Client: The target is a bacterial pyridoxamine 5'-phosphate oxidase family protein.

Target sequence: MSQAENKTEILKYILDSKYALLTYVRNDLTPVSRAMGSFAPDGDDLYFSTGKDTSKVQEIEKNKRVSFYFEHDNQAPESWKSVLLIGDAEQVSVGTTDYDKAVERMGAKSPRFRERISKGDLGSAAIYKINTSEFEYLDRSKGNGPARKIVIKNS

Starting minibinder: VTDLYDFIDAFLEGSPLSAREYEIYAAELERVVEARRRGEPDELPLLTLEELERILREARRAGAAVARQ

Predicted structure:
Amino acid sequence: MSQAENKTEILKYILDSKYALLTYVRNDLTPVSRAMGSFAPDGDDLYFSTGKDTSKVQEIEKNKRVSFYFEHDNQAPESWKSVLLIGDAEQVSVGTTDYDKAVERMGAKSPRFRERISKGDLGSAAIYKINTSEFEYLDRSKGNGPARKIVIKNS
Amino acid sequence: VTDLYDFIDAFLEGSPLSAREYEIYAAELERVVEARRRGEPDELPLLTLEELERILREARRAGAAVARQ
Repeated sequence: MSQAENKTEILKYILDSKYALLTYVRNDLTPVSRAMGSFAPDGDDLYFSTGKDTSKVQEIEKNKRVSFYFEHDNQAPESWKSVLLIGDAEQVSVGTTDYDKAVERMGAKSPRFRERISKGDLGSAAIYKINTSEFEYLDRSKGNGPARKIVIKNS
Repeated sequence: VTDLYDFIDAFLEGSPLSAREYEIYAAELERVVEARRRGEPDELPLLTLEELERILREARRAGAAVARQ
């Protein structure tokens, strides 16, 4: 399967995900995972949002290296799929193109996010763009060999 | 906070939340609880109905305390 076909499958899997697990690293090097519900892809990159006054924002500002893990509920073991996205999270500012894209993409994916936009309720949000350095795509339906794991590296 | 998982995590860790954030997310959490009681799909499959109901009660109490100051 071509890299373009694999990226199409990865994008669809992320778009269909109701939640994902964000992992960030605290200053003491402890990895921490949190469930996230507000995210949307833009090509190889990912937008996400979270409360600006949370401990995860404080720690991400010190160490921008994060991962997002996507795994749908109730999958059959023989066709199990998952996506791991790894990159550097940069906060995006109101008034930039990336901010507008983030709001548009997350709003298109989530009716509840659209509702918050329409009510002007994003003032307490930190919005991030992950500049993705790596995907790992596992798809057990592609057989039992190493071809079921795809690693895509950027820049 | 920008989604219910994010709100729940922030609430449970003791992060400062405004009266408006409590108002918004308690209402959204109540809608999820009602959907779950009707057997309808919702966006919080990692949580049981019992957990959702407990968090809703606790969030309402905390929101009321913030609002009265």

Consultant: Every structure and binding effect discussed here is a computed prediction, not a measurement.

Client: Can I order a binder with Asp6His, Ser15Asn and Glu21His without losing binding?

Consultant: No, predicted binding drops sharply. The binder's Asp6 hydrogen-bonds to target Thr50 and Gly51 and forms a salt bridge with Lys56. Glu21 hydrogen-bonds to target Ser124, while Ser15 only grazes the surface. The mutant has no reliable placement. Losing the charge beside Lys56 may matter, but the three edits cannot be separated.

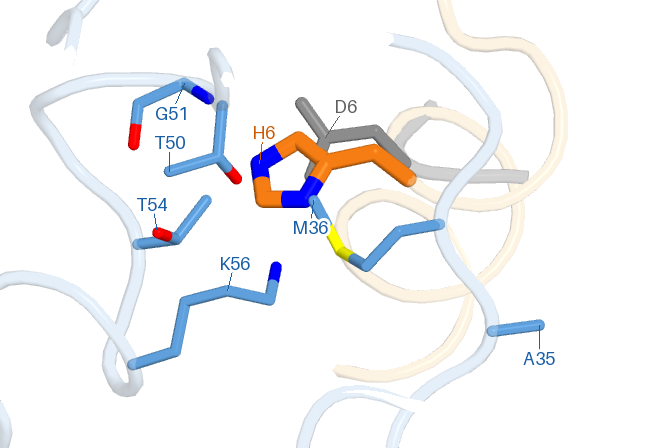
Asp6His overlaid on the earlier pose near Thr50, Gly51 and Lys56, with the old side chain gray, the new one orange and target residues blue. Throughout, dashed lines are the polar contacts of just the one model drawn; the discussion ignores those that don't recur across predictions.

Client: What happens to affinity with Asp3Tyr, Asp6Ile and Ile24Trp?

Consultant: Predicted affinity falls steeply, and no dependable pose emerges. The binder's Asp3 hydrogen-bonds to the backbone of target Gly37 and Ser38, and Ile24 rests against target Asp121. Replacing both aspartates with larger, uncharged residues plausibly disrupts a polar anchor.

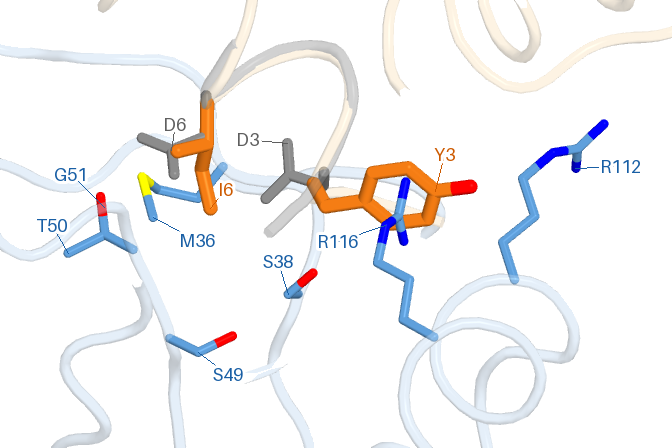
Asp6Ile and Asp3Tyr overlaid on the earlier pose near target Ser38, Thr50 and Gly51.

Client: Suppose I introduce Leu46Phe alone?

Consultant: Binding would likely improve, so this becomes the working design. The binder's loop residue Leu46 lies against target Tyr19, whereas phenylalanine makes no lasting contact. Binder Thr2 gains another hydrogen bond to target Ser38, but these contacts do not clearly explain the gain.

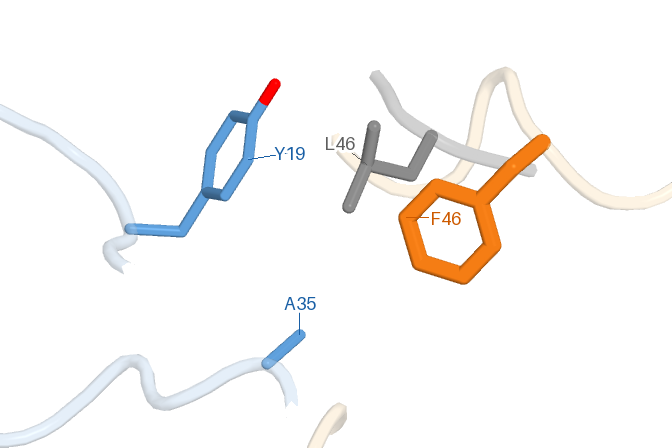
Leu46Phe with target Tyr19 and Ala35.

Client: Do Thr2Gly, Asp6Glu and Phe46Leu undermine the working design?

Consultant: Yes, predicted binding weakens, and the pose becomes uncertain. Glycine removes a side chain that hydrogen-bonds to target Ser38 and Ser49, glutamate lengthens the acid facing Lys56, and leucine reverses the previous edit. No single cause can be picked out.

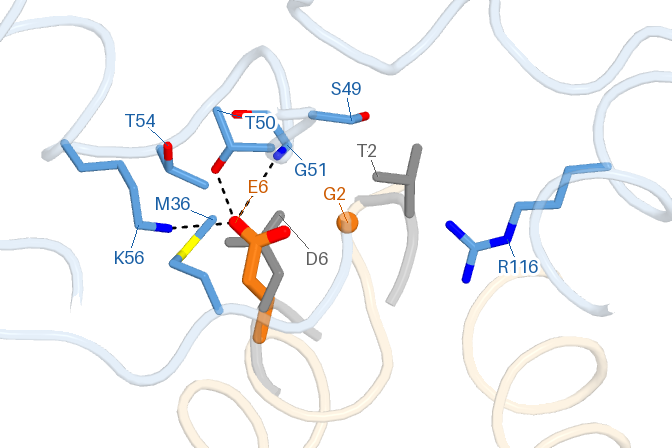
Asp6Glu and Thr2Gly near target Ser49, Thr50 and Lys56.

Client: How do you rate Asp6Glu, Pro45Val and Phe46Leu?

Consultant: Beneficial, most likely, and all three enter the working design. Glu6 keeps the aspartate's hydrogen bonds and salt bridge, and its longer chain also leans on target Lys56. Where Pro45 and Phe46 had no stable contact, Val45 meets target Tyr19 and Asp73, and Leu46 returns to Tyr19. Nonpolar side chains suit that aromatic ring, though the credit belongs to the set.

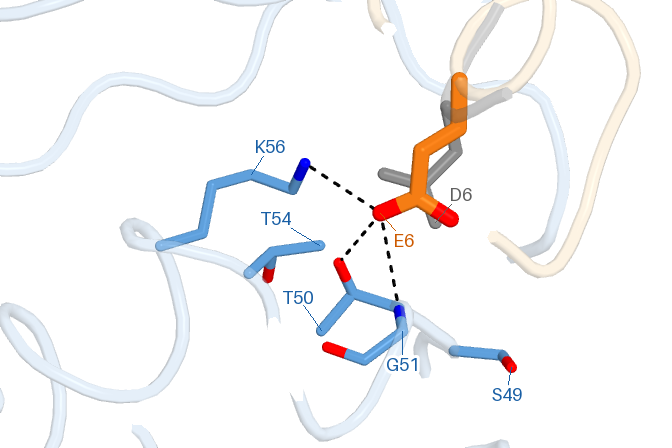
Asp6Glu with target Thr50, Gly51 and Lys56.

Client: Would Asp9His, Glu21Asp and Ala26Gly make the binder hold more firmly?

Consultant: No, far less firmly in the prediction, with no trustworthy pose. Binder Asp9 only brushes target Arg34 and Ala35, and the other two positions make no lasting contact, so lost contacts explain little. Glycine and aspartate are poorer helix formers than the residues they replace, which could unsettle the second helix.

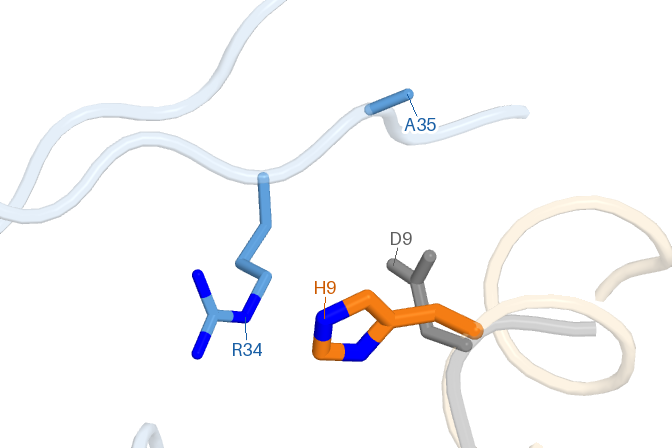
Asp9His with target Arg34 and Ala35.

Client: Is it safe for binding to order Thr2Gly, Leu47Phe and Gly63Ala?

Consultant: Yes, binding should improve, and the working design takes all three. Gly2 gives up threonine's bonds to target Ser38, Ser49 and Thr50 but keeps a backbone hydrogen bond to Arg116. Binder Val1 gains backbone bonds to target Arg116 and Ser124, perhaps because glycine lets the chain end resettle. Positions 47 and 63 have no steady target contact before or after, though alanine may stabilize the third helix. Thr2Gly also appeared in a weaker mutant, so its context seems to matter.

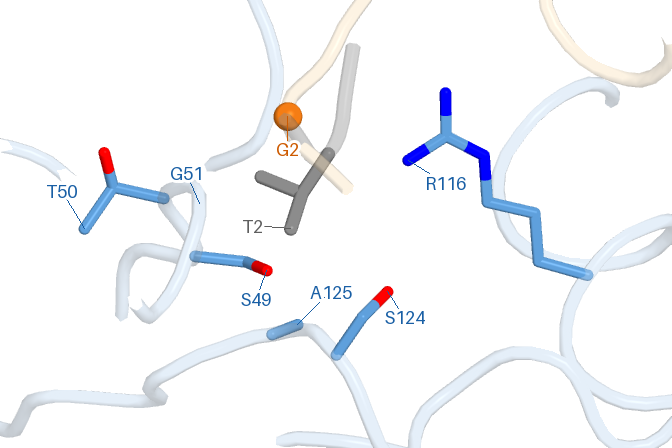
Thr2Gly with target Ser49, Thr50, Arg116 and Ser124.

Client: How does affinity respond to Val1Tyr, Ile24Tyr and Asp42Glu?

Consultant: Computed affinity falls a long way, and the binder has no convincing placement. Ile24 and Asp42 scarcely reach the target, while Val1 sits against target Ser124 and supplies those backbone bonds. A bulky ring might dislodge it, although that edit is not isolated.

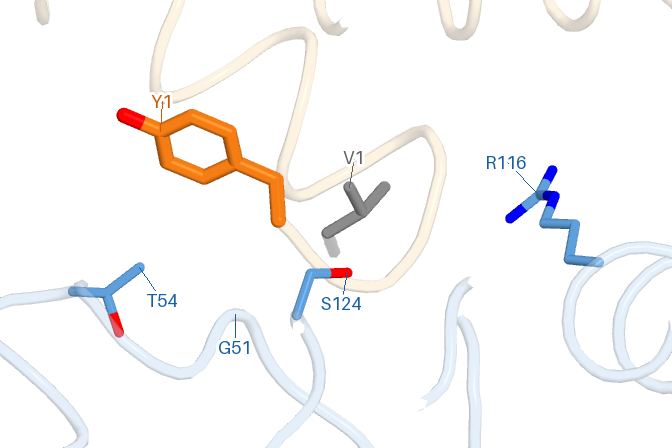
Val1Tyr with target Arg116 and Ser124.

Client: Suppose the binder carried Tyr5Asn, Glu43Arg and Leu46Gln?

Consultant: Binding would probably weaken greatly, and no reliable pose remains. Binder Tyr5 covers target Tyr19, Ala35 and Met36, Leu46 also touches Tyr19, and Glu43 pairs with target Arg112. The edits put polar amides on a largely nonpolar patch and a positive charge where an acid met arginine. Any of these could hurt.

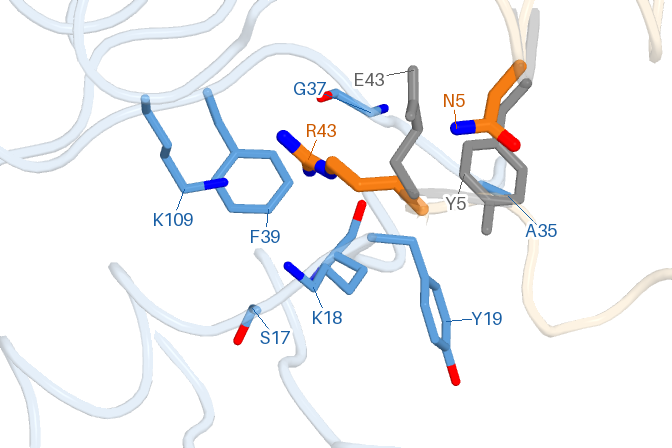
Tyr5Asn and Glu43Arg overlaid on the earlier pose near target Lys18, Tyr19 and Ala35.

Client: Would Glu28Arg, Val45Thr and Leu46Met undercut what already works?

Consultant: Yes, severely, according to the prediction, which cannot place the mutant with confidence. Binder Glu28 lies against target Arg112 and forms a salt bridge with Arg116, so an arginine there could be repelled. The other edits alter both loop residues touching target Tyr19 and may contribute.

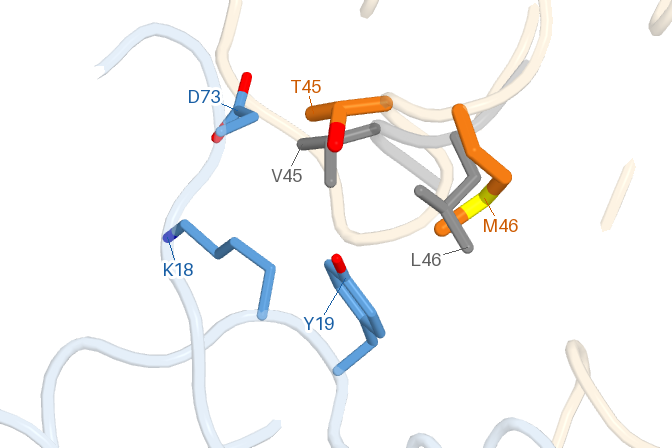
Val45Thr and Leu46Met overlaid on the earlier pose near target Lys18, Tyr19 and Asp73.

Client: What is your rating of Leu46Tyr alone?

Consultant: Very harmful, most likely. Leucine's contact with target Tyr19 gives way to an uncertain pose. Phenylalanine helped here in an earlier design, so ring size alone is a poor explanation. The added hydroxyl, or the changed neighbors Val45 and Phe47 in the binder, may make the difference.

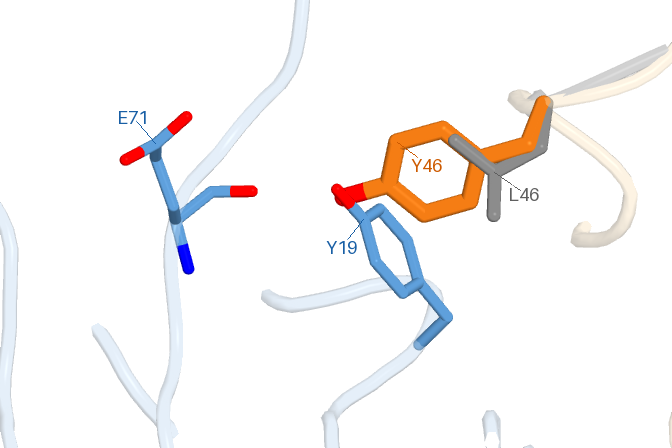
Leu46Tyr overlaid on the earlier pose near target Tyr19 and Glu71.

Client: With Gly2Tyr, Asp9Tyr and Arg31His, would the grip be firmer?

Consultant: No, it is predicted to be much looser. Tyr2 adds contact with target Gly51 and Thr54, and Tyr9 with target Ala35. However, His31 loses arginine's salt bridge to target Glu115, and binder Val1 loses its bond to Arg116. The added ring contacts apparently do not make up for these polar links.

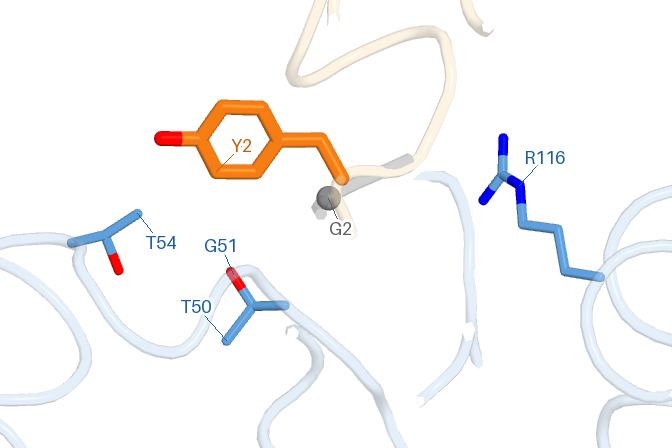
Gly2Tyr with target Gly51, Thr54 and Arg116.

Client: Can I order Asp9His, Leu12Gln and Ala35Glu without worrying about binding?

Consultant: Yes, binding should improve, making this the working design. The binder's Ala35 had no stable contact, but Glu35 reaches target Arg112 to form a salt bridge. His9 settles against target Arg34, which aspartate only skimmed, and position 12 stays out of contact. The new charge pair is a plausible contributor, though it is not isolated. His9 evidently need not be harmful, despite its place in an earlier, weaker mutant.

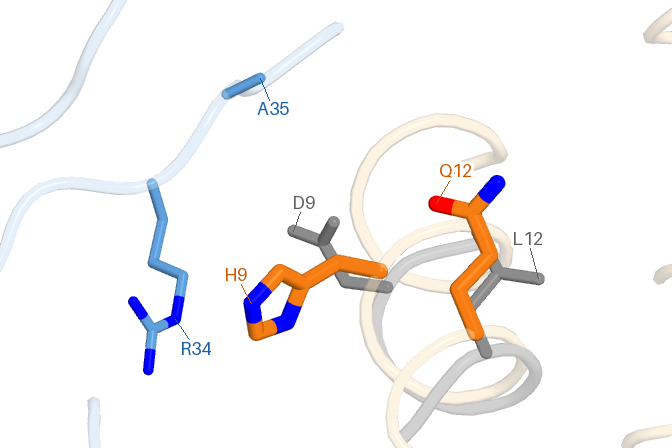
Asp9His and Leu12Gln with target Arg34 and Ala35.

Client: What does Arg20Trp do to affinity?

Consultant: Predicted affinity falls sharply. The binder's Arg20 only grazes target Asp121, whereas tryptophan presses against both Asp121 and Ser124. Meanwhile, binder Val1 loses its backbone bonds to target Arg116 and Ser124. This single edit suggests that a large ring here displaces the chain end, costing more than its own contacts add.

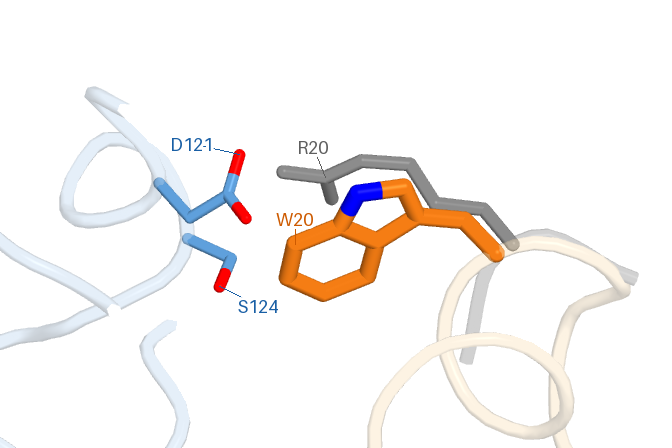
Arg20Trp with target Asp121 and Ser124.

Client: Suppose I make Glu28Phe, Glu35Gln and Leu46Lys?

Consultant: Binding would probably be far weaker. Phe28 spreads over target Arg112, Glu115 and Arg116 but cannot keep the salt bridge to Arg116. Gln35 reduces the bridge with Arg112 to a hydrogen bond, while Lys46 still touches target Tyr19. Binder Val1 again loses its backbone bonds. Removing two acids from an arginine-rich surface is a likely part of the cost.

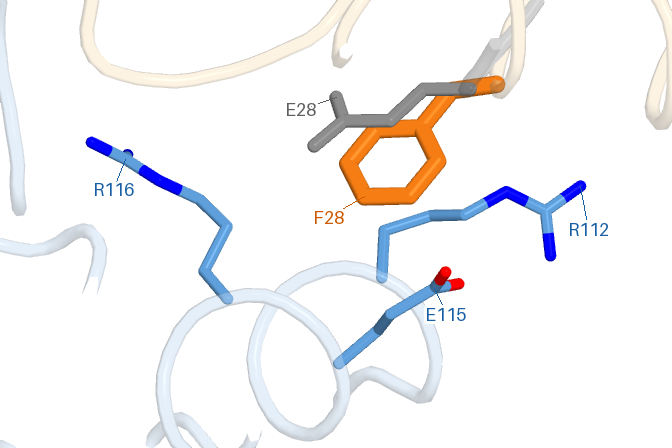
Glu28Phe with target Arg112, Glu115 and Arg116.

Client: Do Tyr25Trp, Arg31Lys and Glu35Met set the working design back?

Consultant: Yes, predicted binding declines. Trp25 makes fuller contact with target Arg116 than tyrosine does, and Lys31 preserves the salt bridge to Glu115. Met35, however, hardly reaches Arg112. Binder Glu28 picks up a bridge to that arginine, but Val1's backbone bonds disappear, which may outweigh the gains.

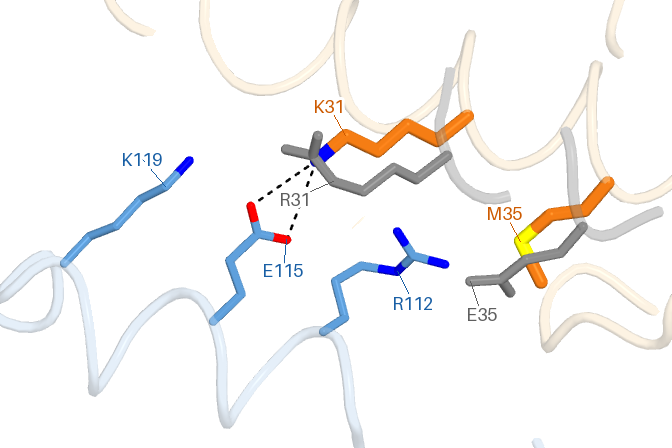
Arg31Lys and Glu35Met with target Arg112, Glu115 and Lys119.

Client: How would you rate Glu6Asp, His9Phe and Glu43Asp?

Consultant: Strongly harmful, most likely, with no dependable pose. The binder's acids facing target Lys56 and Arg112 both get shorter, and the histidine against Arg34 becomes a nonpolar ring. Reach could matter, but Asp6 bridged to Lys56 in earlier designs, so the cause is unresolved.

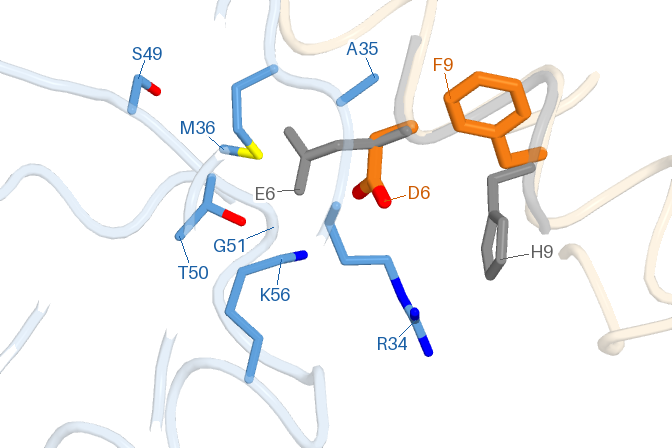
Glu6Asp and His9Phe overlaid on the earlier pose near target Arg34, Thr50 and Lys56.

Client: Which design comes out best overall?

Consultant: The working design carrying Thr2Gly, Asp6Glu, Asp9His, Leu12Gln, Ala35Glu, Pro45Val, Leu47Phe and Gly63Ala, with Leu46 restored. It is predicted to bind far better than the start, and its modelled interface is confident.

Final sequence: VGDLYEFIHAFQEGSPLSAREYEIYAAELERVVEERRRGEPDELVLFTLEELERILREARRAAAAVARQ

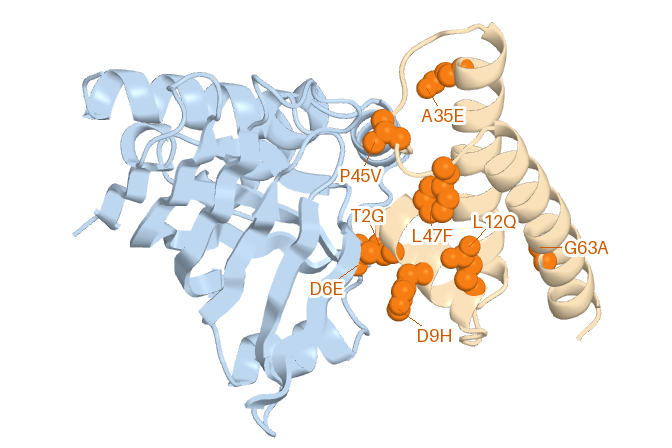
The whole final complex, with the target pale blue, the binder pale orange and side chains that differ from the start as orange spheres.

Client: What does this target want from a binder?

Consultant: The predictions favor a compact chain end, with binder Val1 and Gly2 offering backbone bonds to target Arg116 and, through Val1, Ser124. Close by, they favor Asp3 against the target's Gly37 and Ser38 backbone, an acid at position 6 for Thr50 and Lys56, and His9 against Arg34.

They also favor matched charges along the target's helix: binder Glu28 for Arg116, Glu35 and Glu43 for Arg112, and Arg31 for Glu115. Around target Tyr19, they favor the largely nonpolar side chains of binder Tyr5, Val45 and Leu46.

The clearest things to avoid are tryptophan at binder position 20 and tyrosine at 46, each predicted to hurt on its own. Removing or reversing the interface acids and crowding the first two positions also look unfavorable, though that evidence comes from combined edits.